Scientist: The target is a PAAR domain-containing protein from Burkholderia, and the binder is a nanobody of 123 residues.

Target sequence: MSRKFILKGDTTDHGGVVLDGIANSSFDGRELAYLGAPVFCAACKTQGVIVSDGGERTMTVMGKVVALEHDLCQCLCTPQPKLIPSQGTGTISR

Starting nanobody: QVQLQESGGGLVQAGGSLRLSCTTSGFTSNMLTMSWFRQAPGEEREFVGAIALLNGRTDYADSVKGRFTISRDNAKNTFYLQMNSLKTEDTAVYYCAAVNENPRNRLTVDEYWGQGTQVTVSS

Predicted starting complex, target first:
Amino acid sequence: MSRKFILKGDTTDHGGVVLDGIANSSFDGRELAYLGAPVFCAACKTQGVIVSDGGERTMTVMGKVVALEHDLCQCLCTPQPKLIPSQGTGTISR
Amino acid sequence: QVQLQESGGGLVQAGGSLRLSCTTSGFTSNMLTMSWFRQAPGEEREFVGAIALLNGRTDYADSVKGRFTISRDNAKNTFYLQMNSLKTEDTAVYYCAAVNENPRNRLTVDEYWGQGTQVTVSS
């Protein structure tokens, strides 16, 4: 089962936005997001971080674990918002 | 100079529909998301839904899923909240809010809010 990468600028299902990505990484012209990356959550007005949804992780880039679809924003929201991938449009090789 | 202006609020009976508008102007950085929030008297501001500017994806609070729809016009300066099957608990001041890139600090955002428009749903 494949899971889509999360990118800098992707959103949560609570109006949040991923603020950082891995330097020198790129997919669709945007940096890959990582576990621990900052996410601004407008719904609870806090800056949270990406945390794992509990699944196993084997993909790292430059020492950071790549964030995947359904990873969570650890903020003040309950339940924690889910990250929503924006890629899967266009024709870049996959 | 950045402005968000809500309009379209009013009084409507339960089961009815209402369309809110959010007109934006004066932005000098890229908008990442536009969100709708609401606040009833004595309550904290509650997330209603959001649209991502990159790909048009919309997401909604569970309390409004299937009843509310966010859309954007082709001119890209006005956003809409279509509210159907309204309930008395939808009564609130509705706000639009934009989250934009912060060109001075990539780890933060600029957040802008409208003044709000009142929606009152009577039984």
């Amino acid at each position: 089962m494949s899971r889509k990468f999360i990118l800098k600028g992707d959103t949560t299902d609570h109006g949040g936005v991923v603020l950082d990505g891995i330097a020198n990484s790129s997919f669709d012209g945007r940096e890959l997001a990582y576990l621990g990356a900052p996410v601004f959550c407008a719904a609870c007005k806090t800056q949270g971080v990406i945390v794992s949804d509990g699944g196993e992780r084997t993909m790292t880039v430059m020492g950071k674990v790549v964030a995947l679809e359904h990873d969570l924003c650890q903020c003040l929201c309950t339940p924690q918002p889910k990250l929503i991938p924006s890629q899967g449009t266009g024709t870049i090789s996959r | 100079q950045v402005q968000l202006q809500e309009s379209g609020g009013g009084l409507v009976q339960a089961g009815g529909s209402l369309r809110l508008s959010c007109t934006t102007s004066g932005f000098t950085s890229n908008m990442l998301t536009m969100s709708w929030f609401r606040q009833a008297p004595g309550e904290e501001r509650e997330f209603v839904g959001a649209i991502a500017l990159l790909n048009g994806r919309t997401d909604y609070a569970d309390s409004v899923k299937g009843r509310f729809t966010i859309s954007r016009d082709n001119a890209k300066n006005t956003f809409y909240l279509q509210m159907n099957s309204l309930k008395t608990e939808d009564t609130a001041v509705y706000y639009c809010a934009a989250v934009n890139e912060n060109p001075r600090n990539r780890l933060t955002v600029d957040e802008y809010w409208g003044q709000g428009t009142q929606v009152t749903v009577s039984s």

How do the two sit together?

Colleague: All structures and binding changes here are computed predictions, not laboratory measurements. Numbering is sequential along each chain, with no antibody scheme, and residues are the nanobody's unless I call them the target's.

In CDR1, L32 rests on target V17. In CDR2, L54, R57 and D59 meet target R30, I84 and D13, respectively. In CDR3, V99, V109 and E111 gather around target F40, and L107 lies against target D20. R106 forms salt bridges with target D20 and E31, near the positive target K8. From the framework, F37 covers target A42 and A43, F47 covers target H14, G15 and A43, and W113 leans on target K45, with the like-charged R45 nearby.

Scientist: With that as the reference, is there a gain, a loss or no change from L54D, L107Y, V109R and E111I?

Colleague: A large predicted loss. The mutant cannot be placed reliably, so its contacts are unknown. V109 originally sits against target L19 and F40, a hydrophobic patch that plausibly disfavors a long, charged arginine. But the side chains facing target R30 and D20 change too, as does E111, so no substitution takes the blame alone.

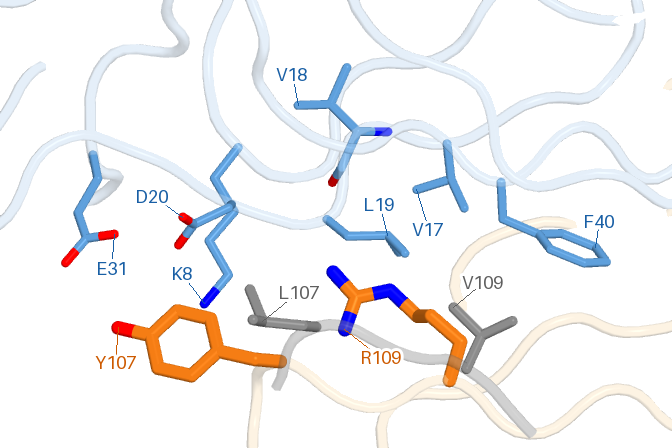
L107Y and V109R are overlaid on the earlier pose near target L19, D20 and F40, with old side chains gray, new ones orange and target residues blue. The close-ups each come from a single predicted structure, whose polar contacts are dashed; the text goes by what most predictions agree on, which may be fewer bonds.

Scientist: In which direction does T33L shift affinity?

Colleague: Upward; predicted affinity rises, and this mutant becomes the reference. Threonine grazes target T11, G15 and G16, while leucine brushes target G15, F40 and A42. A larger nonpolar side chain may suit those neighbors. Still, the contacts are light and R106 loses both salt bridges, so they do not fully explain the gain.

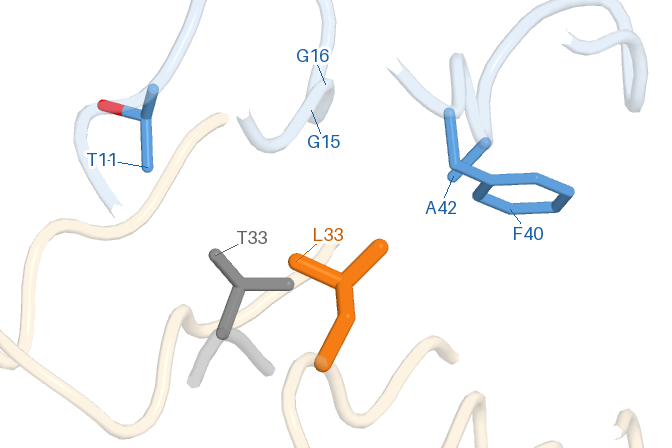
T33L is shown with target T11, G15, G16, F40 and A42.

Scientist: Is the R57T mutant a weaker or stronger partner?

Colleague: Much weaker, by prediction. Arginine lies against target I84, whereas the threonine mutant has no dependable binding arrangement. The hydrocarbon stretch of arginine can cover a nonpolar neighbor, and a short, branched threonine may lack the reach.

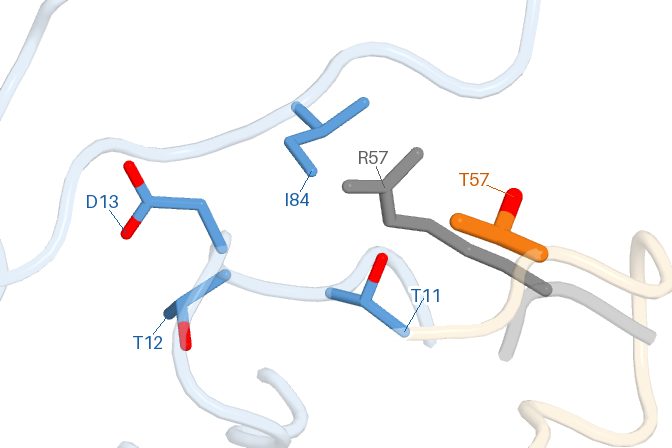
R57T appears beside target T11, T12, D13 and I84.

Scientist: Rate L32K, S35G, R57K and L107N together: do they help, hurt or make no difference?

Colleague: They are predicted to hurt badly, leaving the nanobody's placement uncertain. In the reference, L32 covers target V17, S35 skims target A42, and R57 meets target I84. L107 touches target D20 and hydrogen-bonds through its backbone to target Q47. A charge against the valine could be costly, but that effect is not isolated.

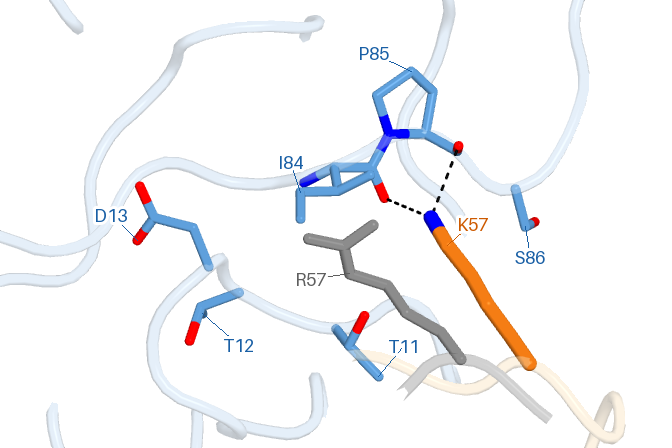
R57K is drawn with target D13, I84, P85 and S86.

Scientist: Gain, loss or no change from L32P, L54D, V99I and E111A?

Colleague: A large computed loss, with no trustworthy structure to inspect. The substitutions affect L32 on target V17, L54, now on target G9, and both V99 and E111 on target F40. Proline might distort CDR1, and isoleucine might crowd the ring, though both are inferences.

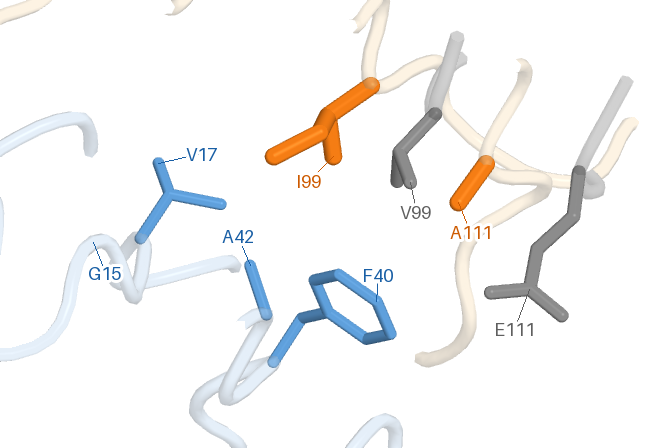
V99I and E111A are shown near target V17, F40 and A42.

Scientist: Which way does affinity move with L33T, A52L, L54T and R57L?

Colleague: Sharply downward in the prediction, and no clear pose emerges. This undoes the favorable leucine at 33, enlarges an alanine that just reaches target T11, and replaces the side chains on target G9 and I84. The reversal probably contributes, but its share is unknown.

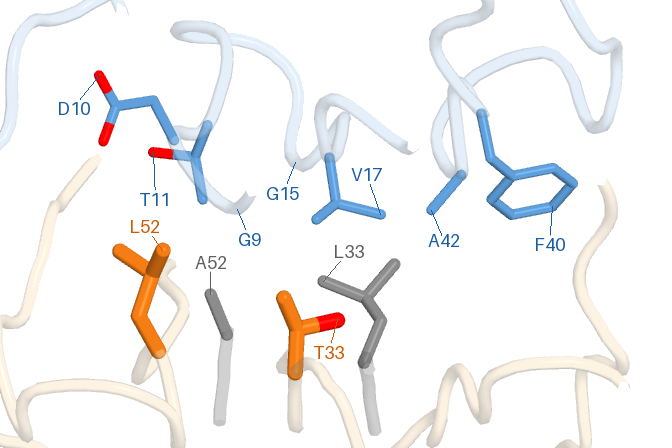
L33T and A52L appear with target T11, G15, F40 and A42.

Scientist: Does R57Q make a weaker or stronger partner?

Colleague: Weaker, it appears from the modelling. Glutamine leaves target I84, hydrogen-bonds to target T11 and rests on target S86. D59 trades its packing against target D13 for a hydrogen bond to target T11, and R106 recovers its salt bridge with target D20. The new polar contacts apparently do not make up for what arginine provides.

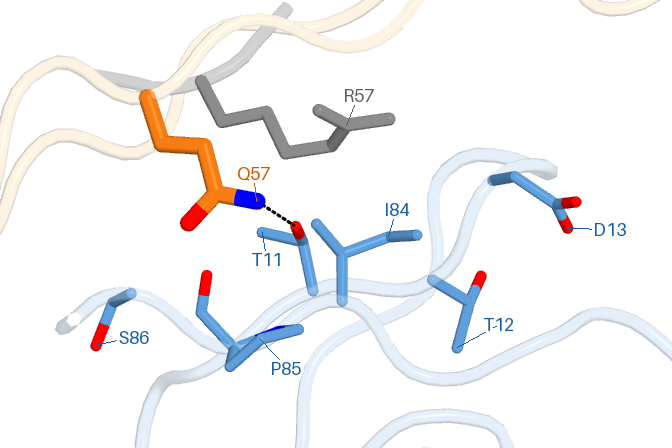
R57Q is shown among target T11, D13, I84 and S86.

Scientist: How do you rate R57Y, D59T, R106F and L107G: helpful, harmful or neutral?

Colleague: Harmful to predicted binding. Tyrosine and threonine preserve the packing against target I84 and D13, but F106 finds no lasting partner. G107 gives up the leucine's contact with target D20 and the backbone bond to target Q47, and only skims the surface. That suggests a looser CDR3, without clearing the CDR2 substitutions.

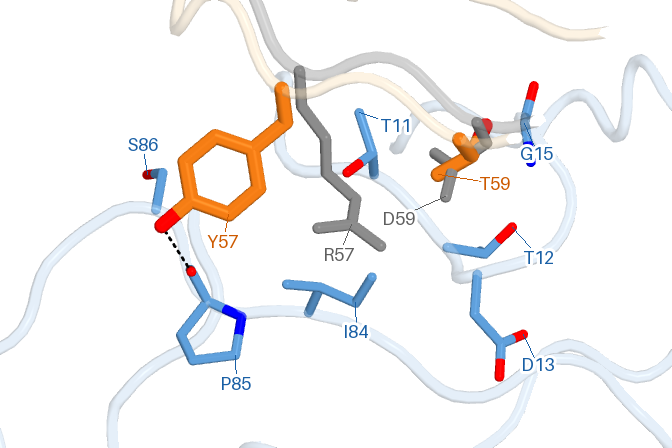
D59T and R57Y are drawn beside target T11, D13 and I84.

Scientist: Is N55G a gain, a loss or no change?

Colleague: Essentially no predicted change. Asparagine only grazes target S86, and glycine makes no consistent contact, so there seems little to lose. The reference still carries T33L alone.

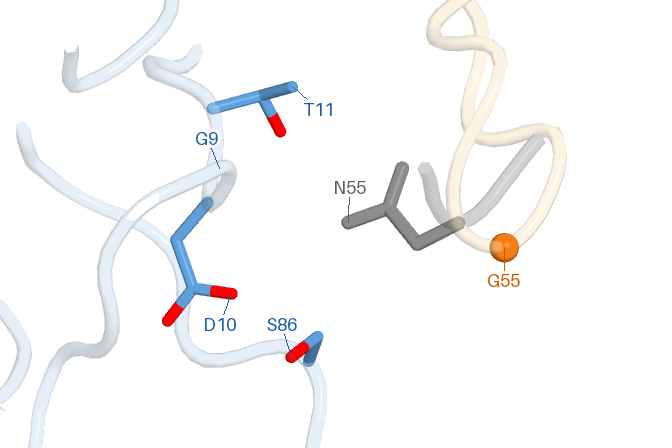
N55G appears with target G9, D10, T11 and S86.

Scientist: Predict the direction in which A50H, N55K, V109A and E111M shift affinity.

Colleague: Strongly upward in the modelling, and all four join T33L in the new reference. Where alanine hardly reaches target G15, H50 packs against it and hydrogen-bonds to its backbone, which glycine leaves accessible. K55 turns a faint touch on target S86 into packing and a hydrogen bond to its backbone, despite the positive target R30 nearby.

A109 retains the valine's contacts with target L19 and F40. M111 keeps target F40 and adds target A42, putting a flexible, nonpolar chain where there was an acid. Elsewhere, L33 settles onto target T11 and G16, and R106 regains its salt bridge with target E31. These are all plausible contributors, but no substitution can be credited separately.

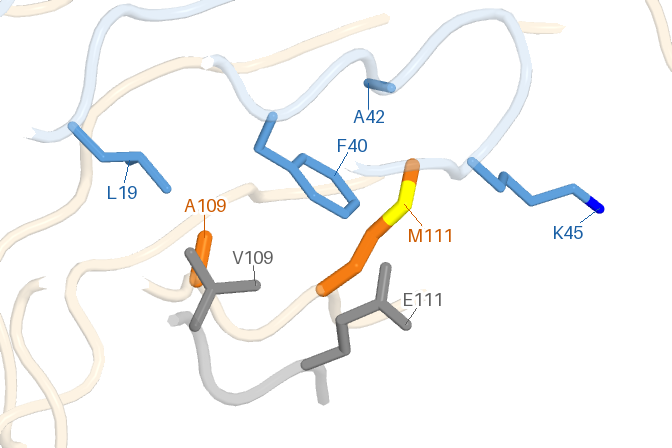
V109A and E111M are shown with target L19, F40, A42 and K45.

Scientist: Against this reference, is the R57Y mutant weaker or stronger?

Colleague: Far weaker, as computed. Tyrosine loses arginine's contact with target I84 and finds no stable replacement. L33 slips from target T11 and G16, F47 leaves target A43, and R45 approaches the like-charged target K45, although H50 gains target T11. Tyrosine does reach target I84 in the earlier combination, so its fit seems to depend on its surroundings.

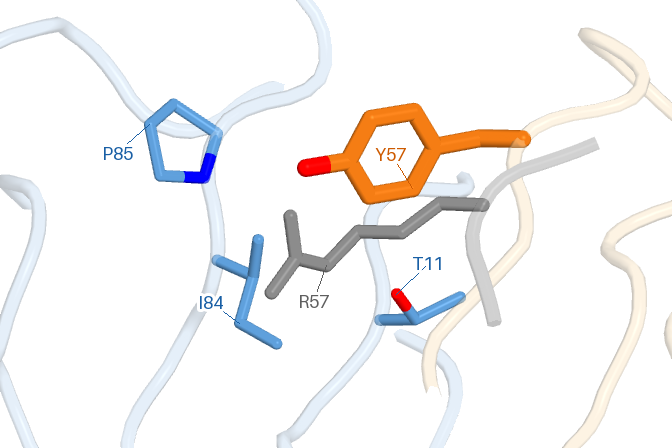
R57Y is drawn near target T11, I84 and P85.

Scientist: Do D59N, R106H, T108A and A109G help, hurt or leave things level?

Colleague: They hurt predicted binding. H106 lacks arginine's salt bridges to target D20 and E31, as expected of a shorter, mostly neutral side chain. N59 only brushes target D13, and position 108 stays peripheral. G109 gains a backbone bond to target Q47 but stops covering target L19 and F40. L33 and F47 also lose packing, and new links from H50 to target T11 and K55 to target D28 apparently cannot compensate.

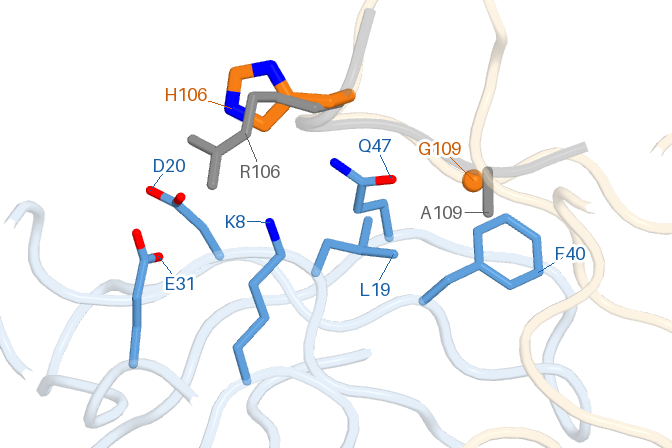
R106H and A109G appear with target L19, D20, E31, F40 and Q47.

Scientist: Gain, loss or no change from V99F?

Colleague: A large loss in expected affinity. Valine fits against target F40, while the mutant has no credible docked position. Two aromatic rings can pack well, but they need room, and I infer that this spot is too tight.

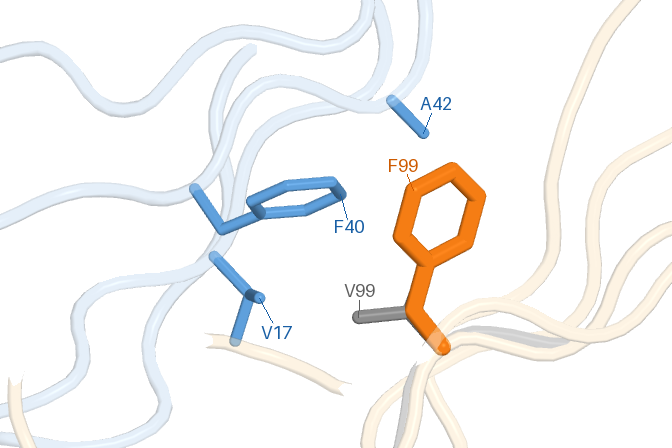
V99F is superimposed on the earlier pose beside target V17, F40 and A42.

Scientist: Where do L32W, L54H, R57I and L107I send affinity?

Colleague: Downward, the prediction says, despite added contacts. W32 extends beyond target V17 to target K8, G9 and L19. H54 adds a hydrogen bond to target R30, I107 adds target P38, and K55 pairs with target D28. However, position 57 moves from target I84 to S86, L33 loses target T11 and G16, and R106 loses target E31. Those losses may outweigh the additions.

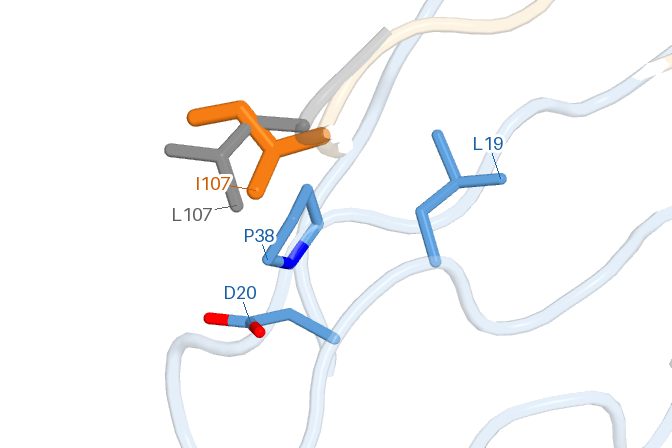
L107I is shown with target L19, D20 and P38.

Scientist: Is a mutant with L32F, A52T, R57K and D59S a weaker or stronger partner?

Colleague: A much weaker one, in the modelling. F32 keeps target V17 and adds target G9, and position 52 still just grazes target T11. K57 loses target I84, however, and S59 scarcely reaches target D13. H50 also loses its bond to the target G15 backbone, and L33 comes off target G16 and V17. Keeping a positive charge at 57 does not preserve the interface in this combination.

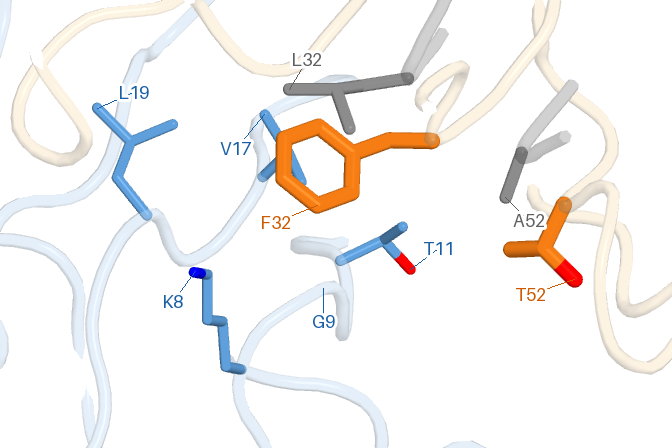
L32F and A52T are drawn near target G9, T11 and V17.

Scientist: Rate L54Q, D59N, R106K and T108S: helpful, harmful or neutral?

Colleague: Harmful, by computation. Q54 stays on target R30, S108 remains marginal, and N59 even adds a bond to the target D13 backbone and contact with target I84. But K106 forms neither of arginine's salt bridges, perhaps because its compact amine cannot span target D20 and E31 as a broad guanidinium can. L33 and F47 lose packing too, so the cause may be shared.

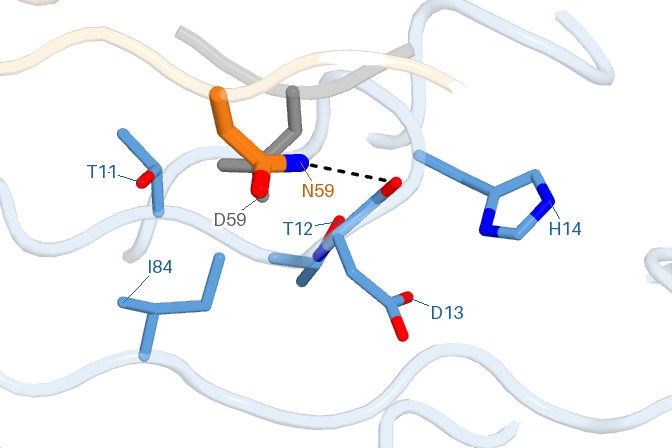
D59N appears among target T12, D13, H14 and I84.

Scientist: Do H50L, K55S, R57W and R106K bring a gain, a loss or no change?

Colleague: A large predicted loss. L50 still touches target G15, but its side chain cannot hydrogen-bond, and S55 loses the bond to the target S86 backbone. K106 again misses both target acids, while L33 and F37 lose packing. W57 covers target I84 and S86, and E101 pairs with target K8, but seemingly that is too little in return.

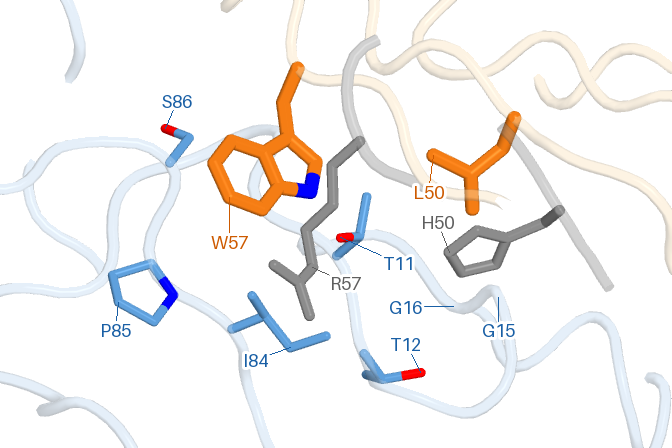
H50L and R57W are shown with target G15, I84 and S86.

Scientist: In which direction does M111W move affinity?

Colleague: Steeply downward, as modelled. Tryptophan keeps methionine's contacts with target F40 and A42 and adds target K45. Farther away, L33 loses target G16 and K55 loses its bond to target S86. The rigid, bulky ring may shift the whole nanobody, trading a local contact for distant ones.

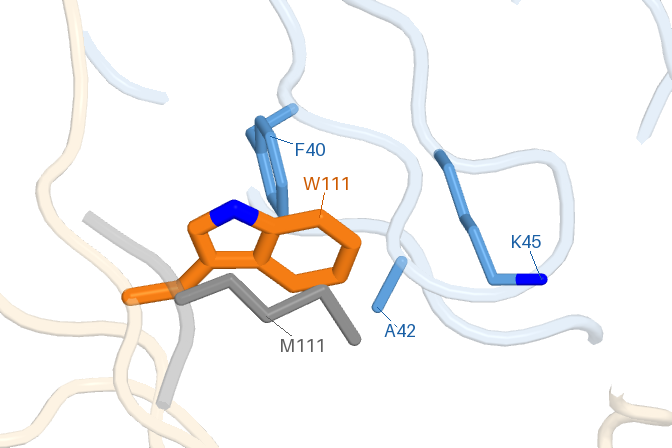
M111W is drawn beside target F40, A42 and K45.

Scientist: Is the T108F mutant a weaker or stronger partner?

Colleague: Apparently neither; predicted binding is about the same, and the reference stays. Threonine skims target L19 and Q47, while phenylalanine lies against target Q47. L33 loses target T11 and G16, so the effects may cancel.

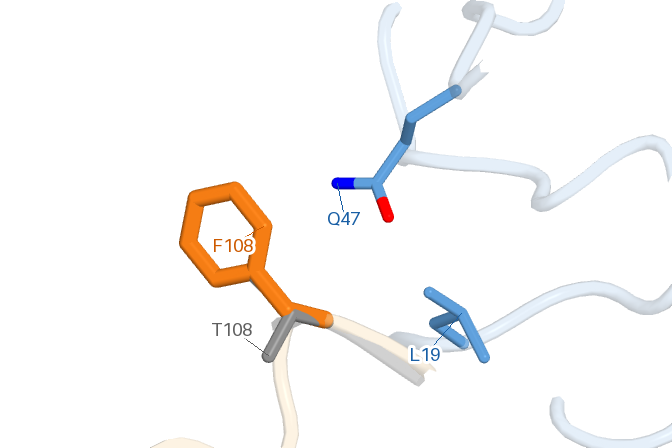
T108F appears with target L19 and Q47.

Scientist: Which design comes out best overall?

Colleague: The one carrying T33L, A50H, N55K, V109A and E111M. Its predicted binding is far better than the starting design's, though confidence in the modelled interface is only moderate.

Final nanobody: QVQLQESGGGLVQAGGSLRLSCTTSGFTSNMLLMSWFRQAPGEEREFVGHIALLKGRTDYADSVKGRFTISRDNAKNTFYLQMNSLKTEDTAVYYCAAVNENPRNRLTADMYWGQGTQVTVSS

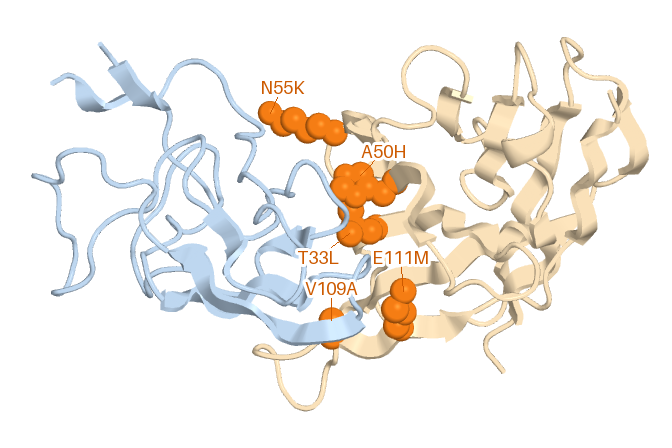
The whole final complex shows the target in pale blue and the nanobody in pale orange, with side chains that differ from the start as orange spheres.

Scientist: What does this target want from a binder?

Colleague: The predictions favor nonpolar side chains of modest size around target L19, F40 and A42: valine at 99, alanine at 109 and methionine at 111. Beside these, leucines at 32 and 33 cover target V17, while framework F37, F47 and W113 supply contacts that no mutant tests directly.

They also favor arginine at 57, against target I84, since every mutant replacing it fares worse, including the single substitutions. Histidine at 50 and lysine at 55 bond to the target backbone, aspartate at 59 rests on target D13, and arginine at 106 bridges target D20 and E31. Support for those choices, as for alanine at 109, comes only from combined substitutions. Position 108 appears more permissive.

The predictions argue against phenylalanine at 99, tryptophan at 111, and assuming that lysine can stand in for arginine. They favor a fit that holds across all three loops, so avoid buying an extra local contact at the cost of packing and hydrogen bonds elsewhere.